Single substitutions in a nanobody modelled against a carrier domain-containing protein

The target is a carrier domain-containing protein from Gammaproteobacteria: MTQLNAILVANKIKEIISERLDLDIPISGINETAGLASEVGVDSIGFIELKFQCEEEFKIQIDEEEFVPEHFFSVHTLSSFIIEKSGALQQ

The starting binder is a 125-residue nanobody (VHH): QVQLVETGGGLVQAGGSLRLSCAASGRTISSFDMAWFRQAPGTEREFVALISKRGRTLYADSVKGRFVISRDNDKNMAYLQMNSLKSEDTAIYYCGASDDILLGGVFRPESYQYWGQGTQVTVSS

This is the structural model for those sequences.
Amino acid sequence: MTQLNAILVANKIKEIISERLDLDIPISGINETAGLASEVGVDSIGFIELKFQCEEEFKIQIDEEEFVPEHFFSVHTLSSFIIEKSGALQQ
Amino acid sequence: QVQLVETGGGLVQAGGSLRLSCAASGRTISSFDMAWFRQAPGTEREFVALISKRGRTLYADSVKGRFVISRDNDKNMAYLQMNSLKSEDTAIYYCGASDDILLGGVFRPESYQYWGQGTQVTVSS
């Protein structure tokens, strides 16, 4: 379950970055472990939009304490956080 | 190393306008997010507006529709046009800059690497 969900979550995050943040980067150009700020080029306003898009898409609420670099460093770290957050809600 | 200097503050009647300028030196601001914060006596420094290195803008709810942030990278300047001023806008206004703001750090003063000395805006009723 978590492996399949992780693949789906990661792909959706790449779609958001590619299509909704005005970055002009194709999904294929987004390496899952690349730094979103340093390598992909997500800016400060882009991270705010990414947070809101993830909240809407995955039906979660990301608190200010959770809106931190450890979670938003890459597609991989963000997908892991979303999966953990979603799993906590089911418990 | 970047130095920031704010100008344009002063005394203005409620309903009036002021334009603040932030002059940068040392490096071009083209790679920087530029922001304005303000601090009234007895309060914490609070976010007013941001213009990103890409030219996108973000405003505090209390100023949205009244204030306009802008930048001129060729002149190494950022600006805050303040319209329909209220007594609640009375504060010292600070220009901040950073090239490494992460996430929701936009709203936090500690995320900004460089600050000006501030300029006083006083709105009389």

The site on the target comprises the helical residues A37, S44, I45, G46, F47, I48, E49, E64, P69 and F72, and the loop residues L21, D22, G41, V42, D43, F67 and V68. Numbering runs sequentially along each chain and follows no antibody scheme. All structures and outcomes here are computed predictions, with no laboratory measurement behind them.

Each candidate carries one substitution in the binder and is compared with the reference, the best design up to that point. The first reference is the starting nanobody, which cannot be placed on the target with confidence.

Candidate 1 changes D to P at position 33 in CDR1, where no contacts can yet be assigned. It seems from the prediction that this variant binds about as strongly as the reference. Its placement is still uncertain, so nothing can be said of the proline's contacts, and D33 stays.

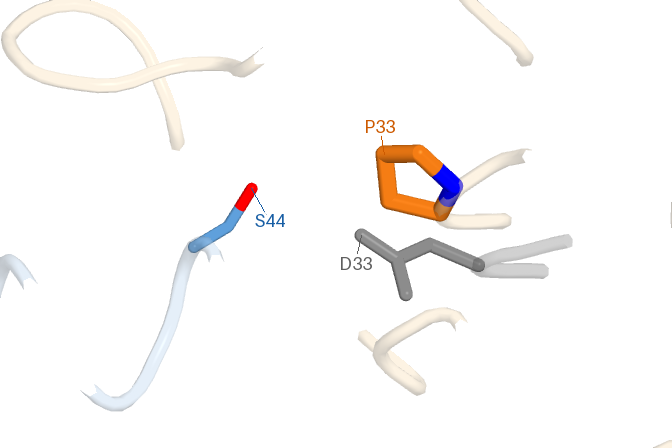
D to P at position 33 is shown near target S44, with the old side chain gray, the new one orange and the target's residues blue. In every panel, a dashed line is a polar contact in that particular model; the text follows the consensus of the predictions, so the two can differ.

Candidate 2 changes F to L at position 107 in CDR3, also without known partners. The predicted interaction roughly keeps the strength of the reference. Exchanging the ring for a smaller aliphatic side chain does not settle the pose, and F107 stays.

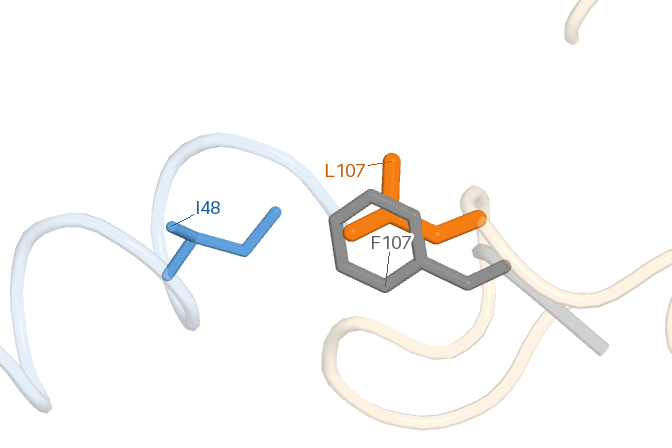
F to L at position 107 is shown with target I48.

Candidate 3 changes L to I at position 103 in CDR3, where the leucine has no reliable contacts. In the model, the complex is greatly stabilized, and this candidate becomes the reference. The binder now has a defined pose, with I103 against target F47, F67, V68, P69 and F72. The two isomers are similarly hydrophobic, so shape is the likely cause: isoleucine branches next to the backbone and may steady the loop over this nonpolar patch.

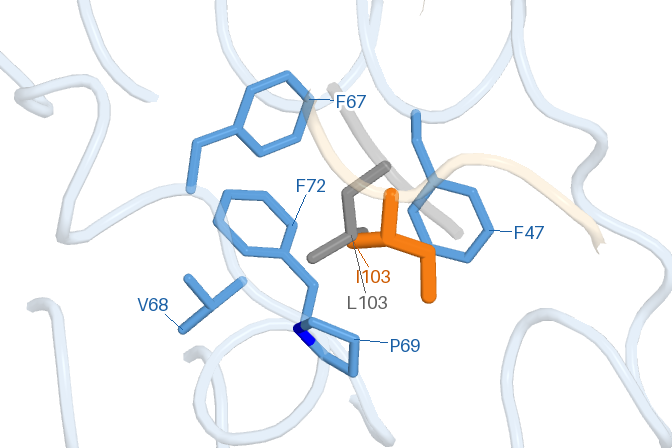
L to I at position 103 is shown with target F47, F67, V68, P69 and F72.

Candidate 4 changes R to M at position 56 in CDR2, where the arginine forms a salt bridge with target D43 and lies against target I45. The predicted change in binding is a large decrease. No dependable pose remains. Methionine can mimic the nonpolar stem of arginine but cannot pair with a carboxylate, which suggests that the charged group matters.

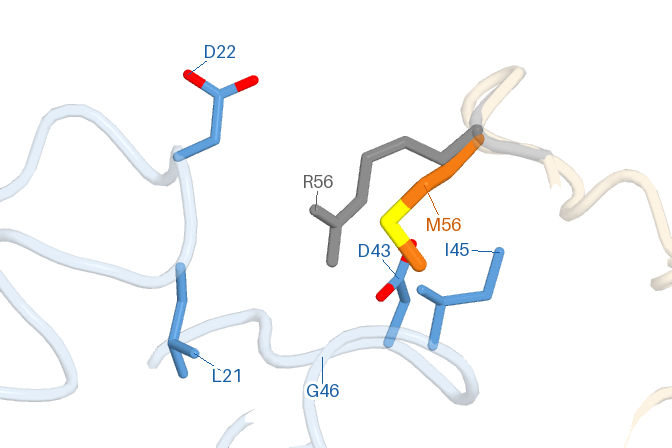
R to M at position 56 is shown with target L21, D22, D43, I45 and G46, the variant laid onto the earlier design's pose.

Candidate 5 changes R to N at position 108 in CDR3, where the arginine only grazes target E64. There is reason to expect much weaker binding. The variant can no longer be placed reliably. Losing a positive charge near a glutamate may contribute, but so light a contact does not explain so large an effect.

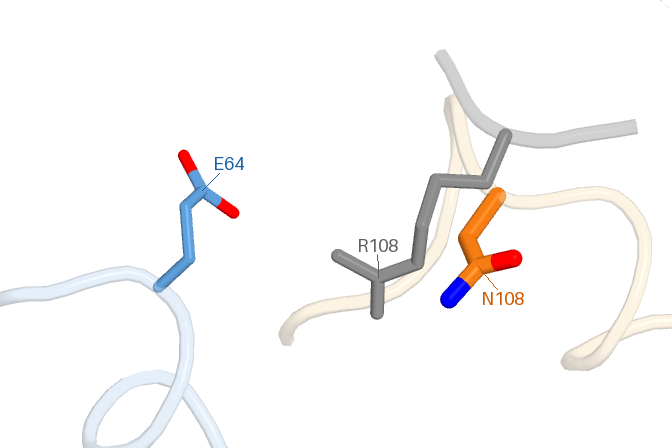
R to N at position 108 is shown with target E64.

Candidate 6 changes G to Y at position 104 in CDR3, where the glycine just reaches target F67. The modelled variant appears to bind far less strongly than the reference. The tyrosine rests on target P69, and binder R54 gains packing and a backbone hydrogen bond with target L23, but binder I103 loses target V68. The bulky ring probably disturbs the seating of its neighbour.

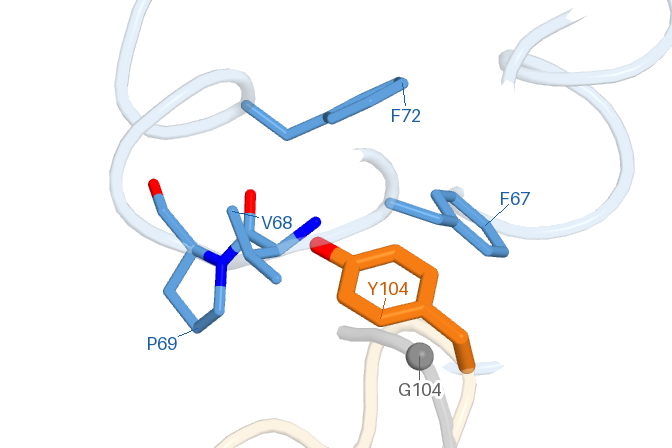
G to Y at position 104 is shown with target F67, V68, P69 and F72.

Candidate 7 changes L to M at position 102 in CDR3, where the leucine backbone hydrogen-bonds to target S44. The computed interaction loses much of its strength, and the pose becomes uncertain. Methionine has the same backbone groups, so that bond alone does not explain the loss. The branched leucine may help to shape the loop.

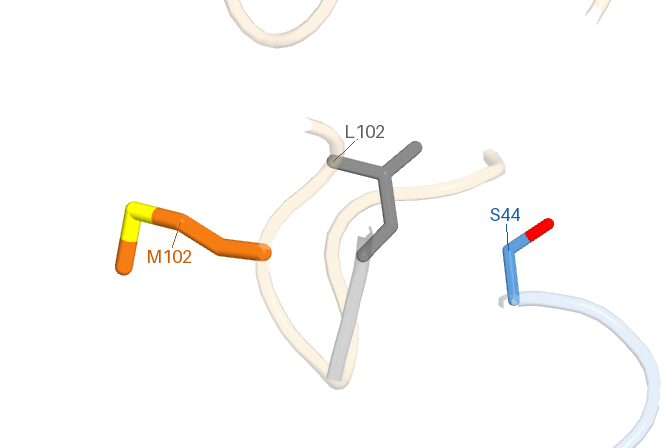
L to M at position 102 is shown with target S44.

Candidate 8 changes I to R at position 103, where the isoleucine sits on target F47, F67, V68, P69 and F72. When this is modelled, the complex is strongly destabilized. Arginine keeps only P69 and forms a salt bridge with target E70. Binder L102 trades its hydrogen bond to target S44 for packing on target F47 and P69, binder I101 shifts from target A37 to S44, and binder L58 leaves target I45. The new ion pair apparently cannot make up for the lost hydrophobic fit.

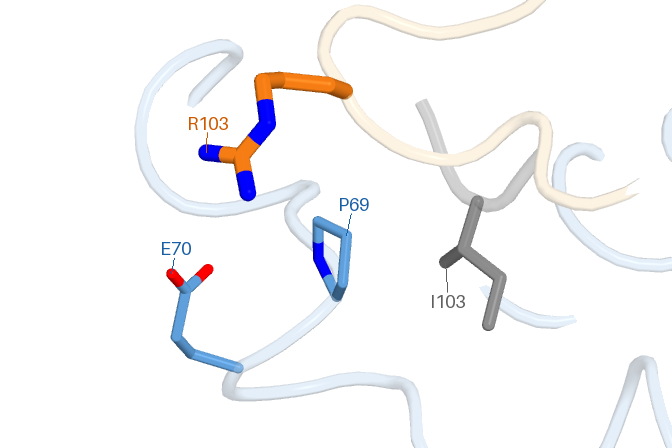
I to R at position 103 is shown with target P69 and E70, the old binder laid onto the new pose.

Candidate 9 changes L to W at position 102, whose backbone bonds to target S44. The computed effect on binding is a large decrease. The variant has no trustworthy pose, perhaps because the loop cannot hold its shape around the large indole.

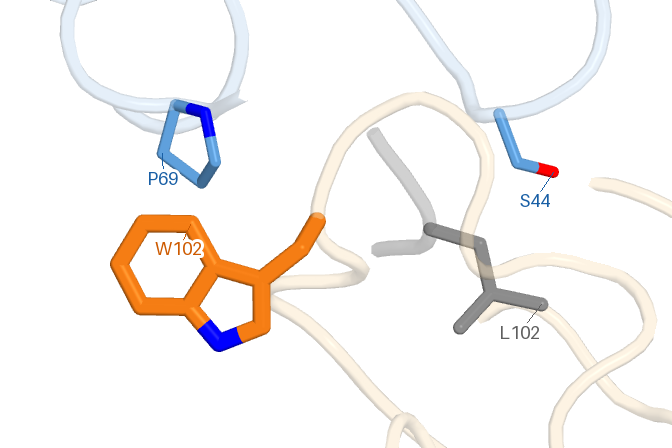
L to W at position 102 is shown with target S44 and P69.

Candidate 10 changes L to F at position 50 in CDR2, where the leucine lies against target I45. Binding is expected to be much weaker, and the binder's placement becomes unreliable. Phenylalanine is also hydrophobic, so the likely problem is a larger, rigid ring crowding the contact.

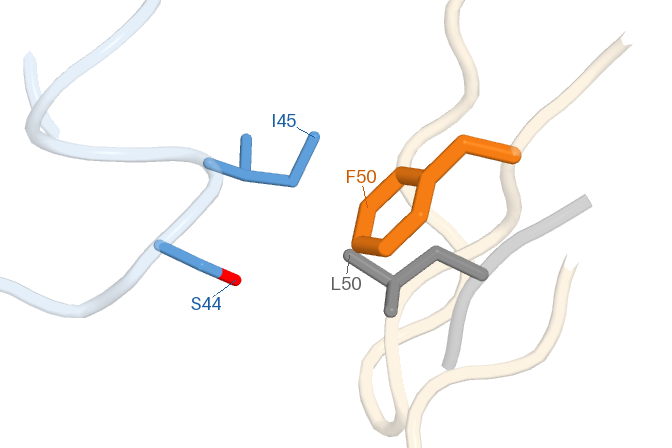
L to F at position 50 is shown with target S44 and I45.

Candidate 11 changes I to V at position 101 in CDR3, where the isoleucine contacts target A37, D43 and F47. In the prediction, this variant seems to bind more strongly, and it becomes the reference, carrying V101 and I103. Valine has the same partners, so the contacts do not explain the gain. With the same branching and one carbon fewer, it may fit with less strain.

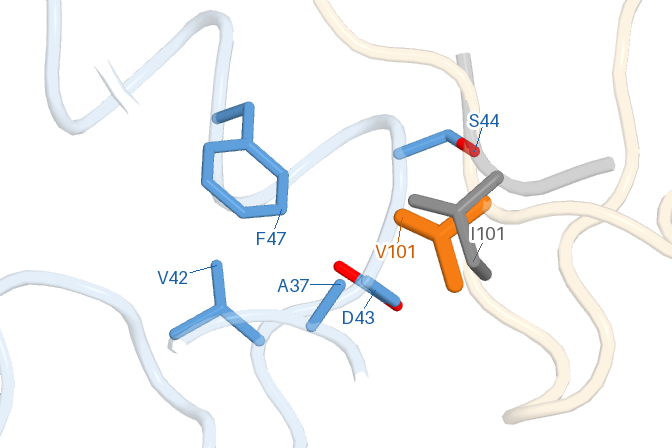
I to V at position 101 is shown with target A37, V42, D43, S44 and F47.

Candidate 12 changes L to W at position 102, now beside the smaller V101, with the leucine backbone still bonded to target S44. The modelled interaction loses a great deal of strength against the reference. The pose is again unresolved, so shortening the neighbour does not appear to make room for tryptophan.

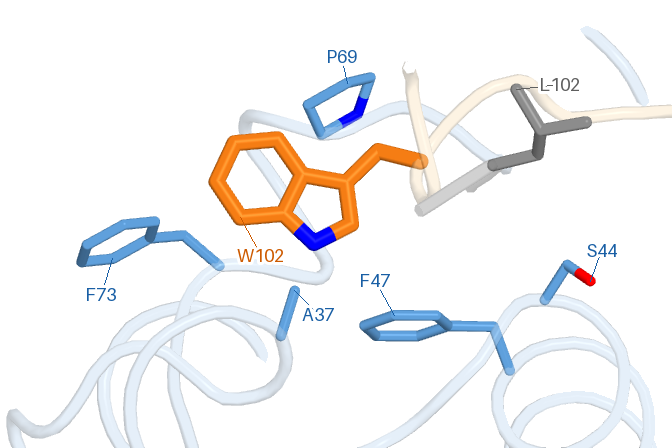
L to W at position 102 is shown with target A37, S44, F47, P69 and F73.

Candidate 13 changes F to V at position 107, where the ring now rests on target I48. The modelled stability of the complex is essentially unaffected, and the reference stands. Valine makes no lasting target contact, and binder L58 loses target I45, which suggests that both contacts are peripheral.

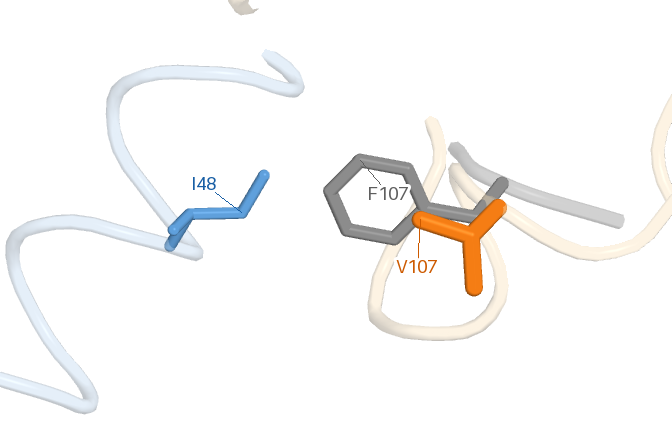
F to V at position 107 is shown with target I48.

Candidate 14 changes I to L at position 103, returning the original residue to the target's nonpolar patch with V101 present. There is reason to expect that this makes binding much weaker. Leucine reaches the same partners, but binder V101 loses target A37 and D43, and binder L102 loses its hydrogen bond to target S44. Leucine seems to occupy the patch at the cost of displacing the preceding residues.

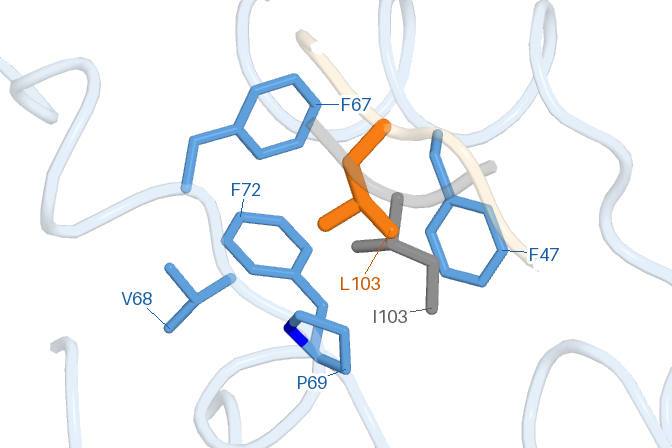
I to L at position 103 is shown with target F47, F67, V68, P69 and F72.

Candidate 15 changes K to N at position 53 in CDR2, where the lysine has no consistent target contact. The variant is predicted to bind more strongly and becomes the reference, adding N53 to V101 and I103. Asparagine only brushes target D43, which hardly explains the gain. A short, neutral side chain may suit this loop better beside binder R54 and R56.

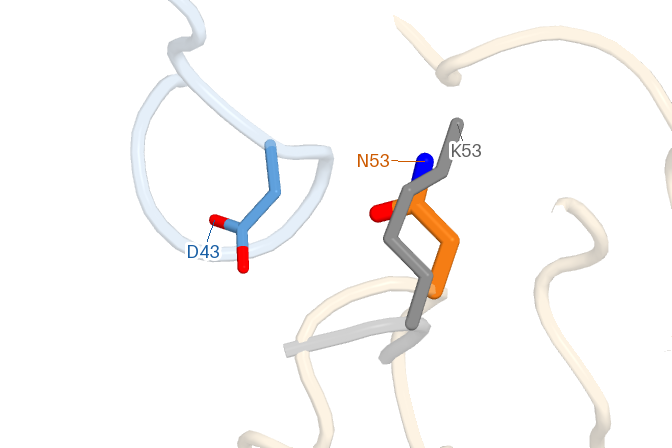
K to N at position 53 is shown with target D43.

Candidate 16 changes I to M at position 103, where the isoleucine still covers the nonpolar patch. The predicted interaction is far weaker than that of the reference. Methionine keeps those partners, while binder R54 and R56 gain contacts with target L23, and binder V101 with target S44. However, R56 loses a salt bridge with target E49, V101 loses target D43, and binder V106 loses target I48. The flexible, unbranched chain probably lets the interface shift.

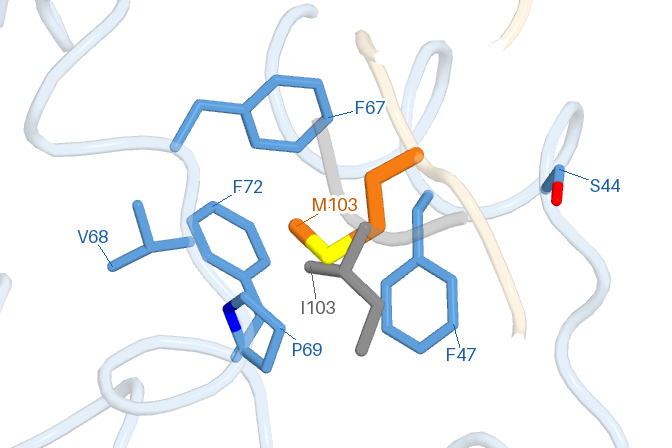
I to M at position 103 is shown with target S44, F47, F67, V68, P69 and F72.

Candidate 17 changes I to L at position 103 on the same patch, this time with N53 present. The modelled complex is destabilized, though less severely than in candidate 14. Leucine retains the patch contacts, but binder V101 loses target D43, and binder R56 exchanges its salt bridge with target E49 for packing on target L23. Again, the position of the branch seems to affect how other residues sit.

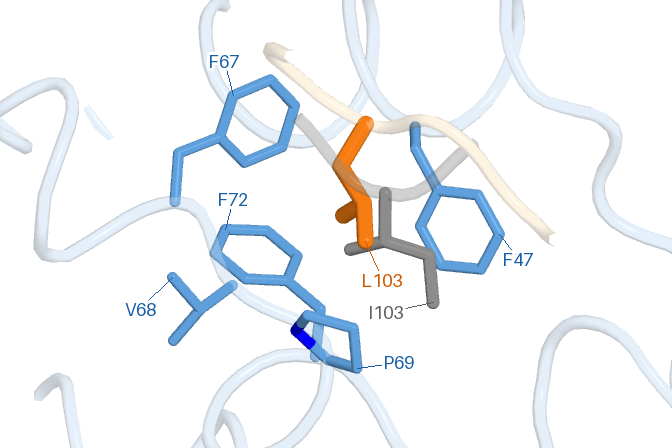
I to L at position 103 is shown with target F47, F67, V68, P69 and F72.

Candidate 18 changes I to P at position 103, replacing the side chain that meets target F47, F67, V68, P69 and F72. The predicted change in binding is a steep decrease. Proline keeps all but V68. Binder V101 gains target S44, while binder L102 loses its hydrogen bond to that serine and binder R56 its salt bridge with target E49. The ring has a shorter reach and may force an unsuitable backbone geometry.

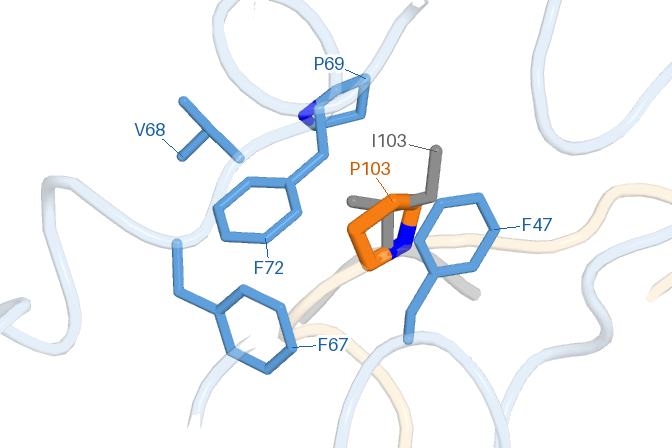
I to P at position 103 is shown with target F47, F67, V68, P69 and F72.

Candidate 19 changes R to Y at position 54 in CDR2, where the arginine hydrogen-bonds to the backbone of target G41 and lies against target D43. Binding is expected to be neither stronger nor weaker, and the reference stands. Tyrosine preserves both contacts and adds packing on target L23 and G41. Binder R56 gains target L23 but loses its salt bridge with target E49. These changes may offset one another, and the charge at position 54 appears dispensable.

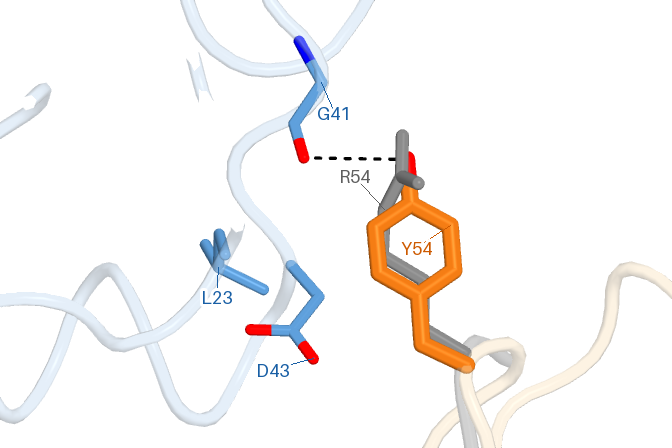
R to Y at position 54 is shown with target L23, G41 and D43.

The best design overall is candidate 15, which combines K to N at position 53, I to V at position 101 and L to I at position 103. Its interface is modelled with confidence, and it is predicted to bind far better than the starting nanobody.

Its sequence is: QVQLVETGGGLVQAGGSLRLSCAASGRTISSFDMAWFRQAPGTEREFVALISNRGRTLYADSVKGRFVISRDNDKNMAYLQMNSLKSEDTAIYYCGASDDVLIGGVFRPESYQYWGQGTQVTVSS

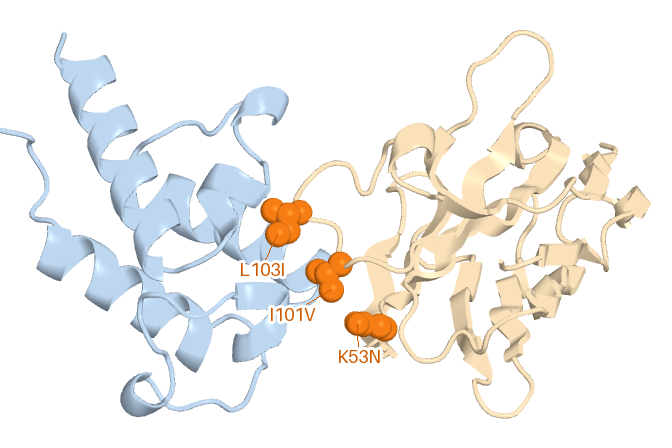
The whole final complex is shown with the target pale blue, the binder pale orange and the side chains that differ from the start as orange spheres.

Against this target, the predictions favor a CDR3 that sets isoleucine 103 on the patch formed by target F47, F67, V68, P69 and F72. Hydrophobicity alone is not enough: leucine and methionine reach the same residues yet fare worse, and proline and arginine are also disfavored. Around this anchor, the preference is for a compact valine at 101, glycine over tyrosine at 104, and leucine at 102 with its backbone bonded to target S44.

In CDR2, the predictions favor leucine at 50 against target I45, asparagine over lysine at 53, and arginine at 56, which pairs with target D43 and E49 and hydrogen-bonds to the backbone of target L21. Hydrogen bonds from binder D33 to target S44 and from binder S52 to target D43 add to the modelled polar network, although their contributions are untested in this pose. Binder position 54 tolerates tyrosine, and 107 tolerates valine. The predictions argue against phenylalanine at 50, methionine or tryptophan at 102, and the neutral replacements tried for the arginines at 56 and 108, even though the latter scarcely meets the target.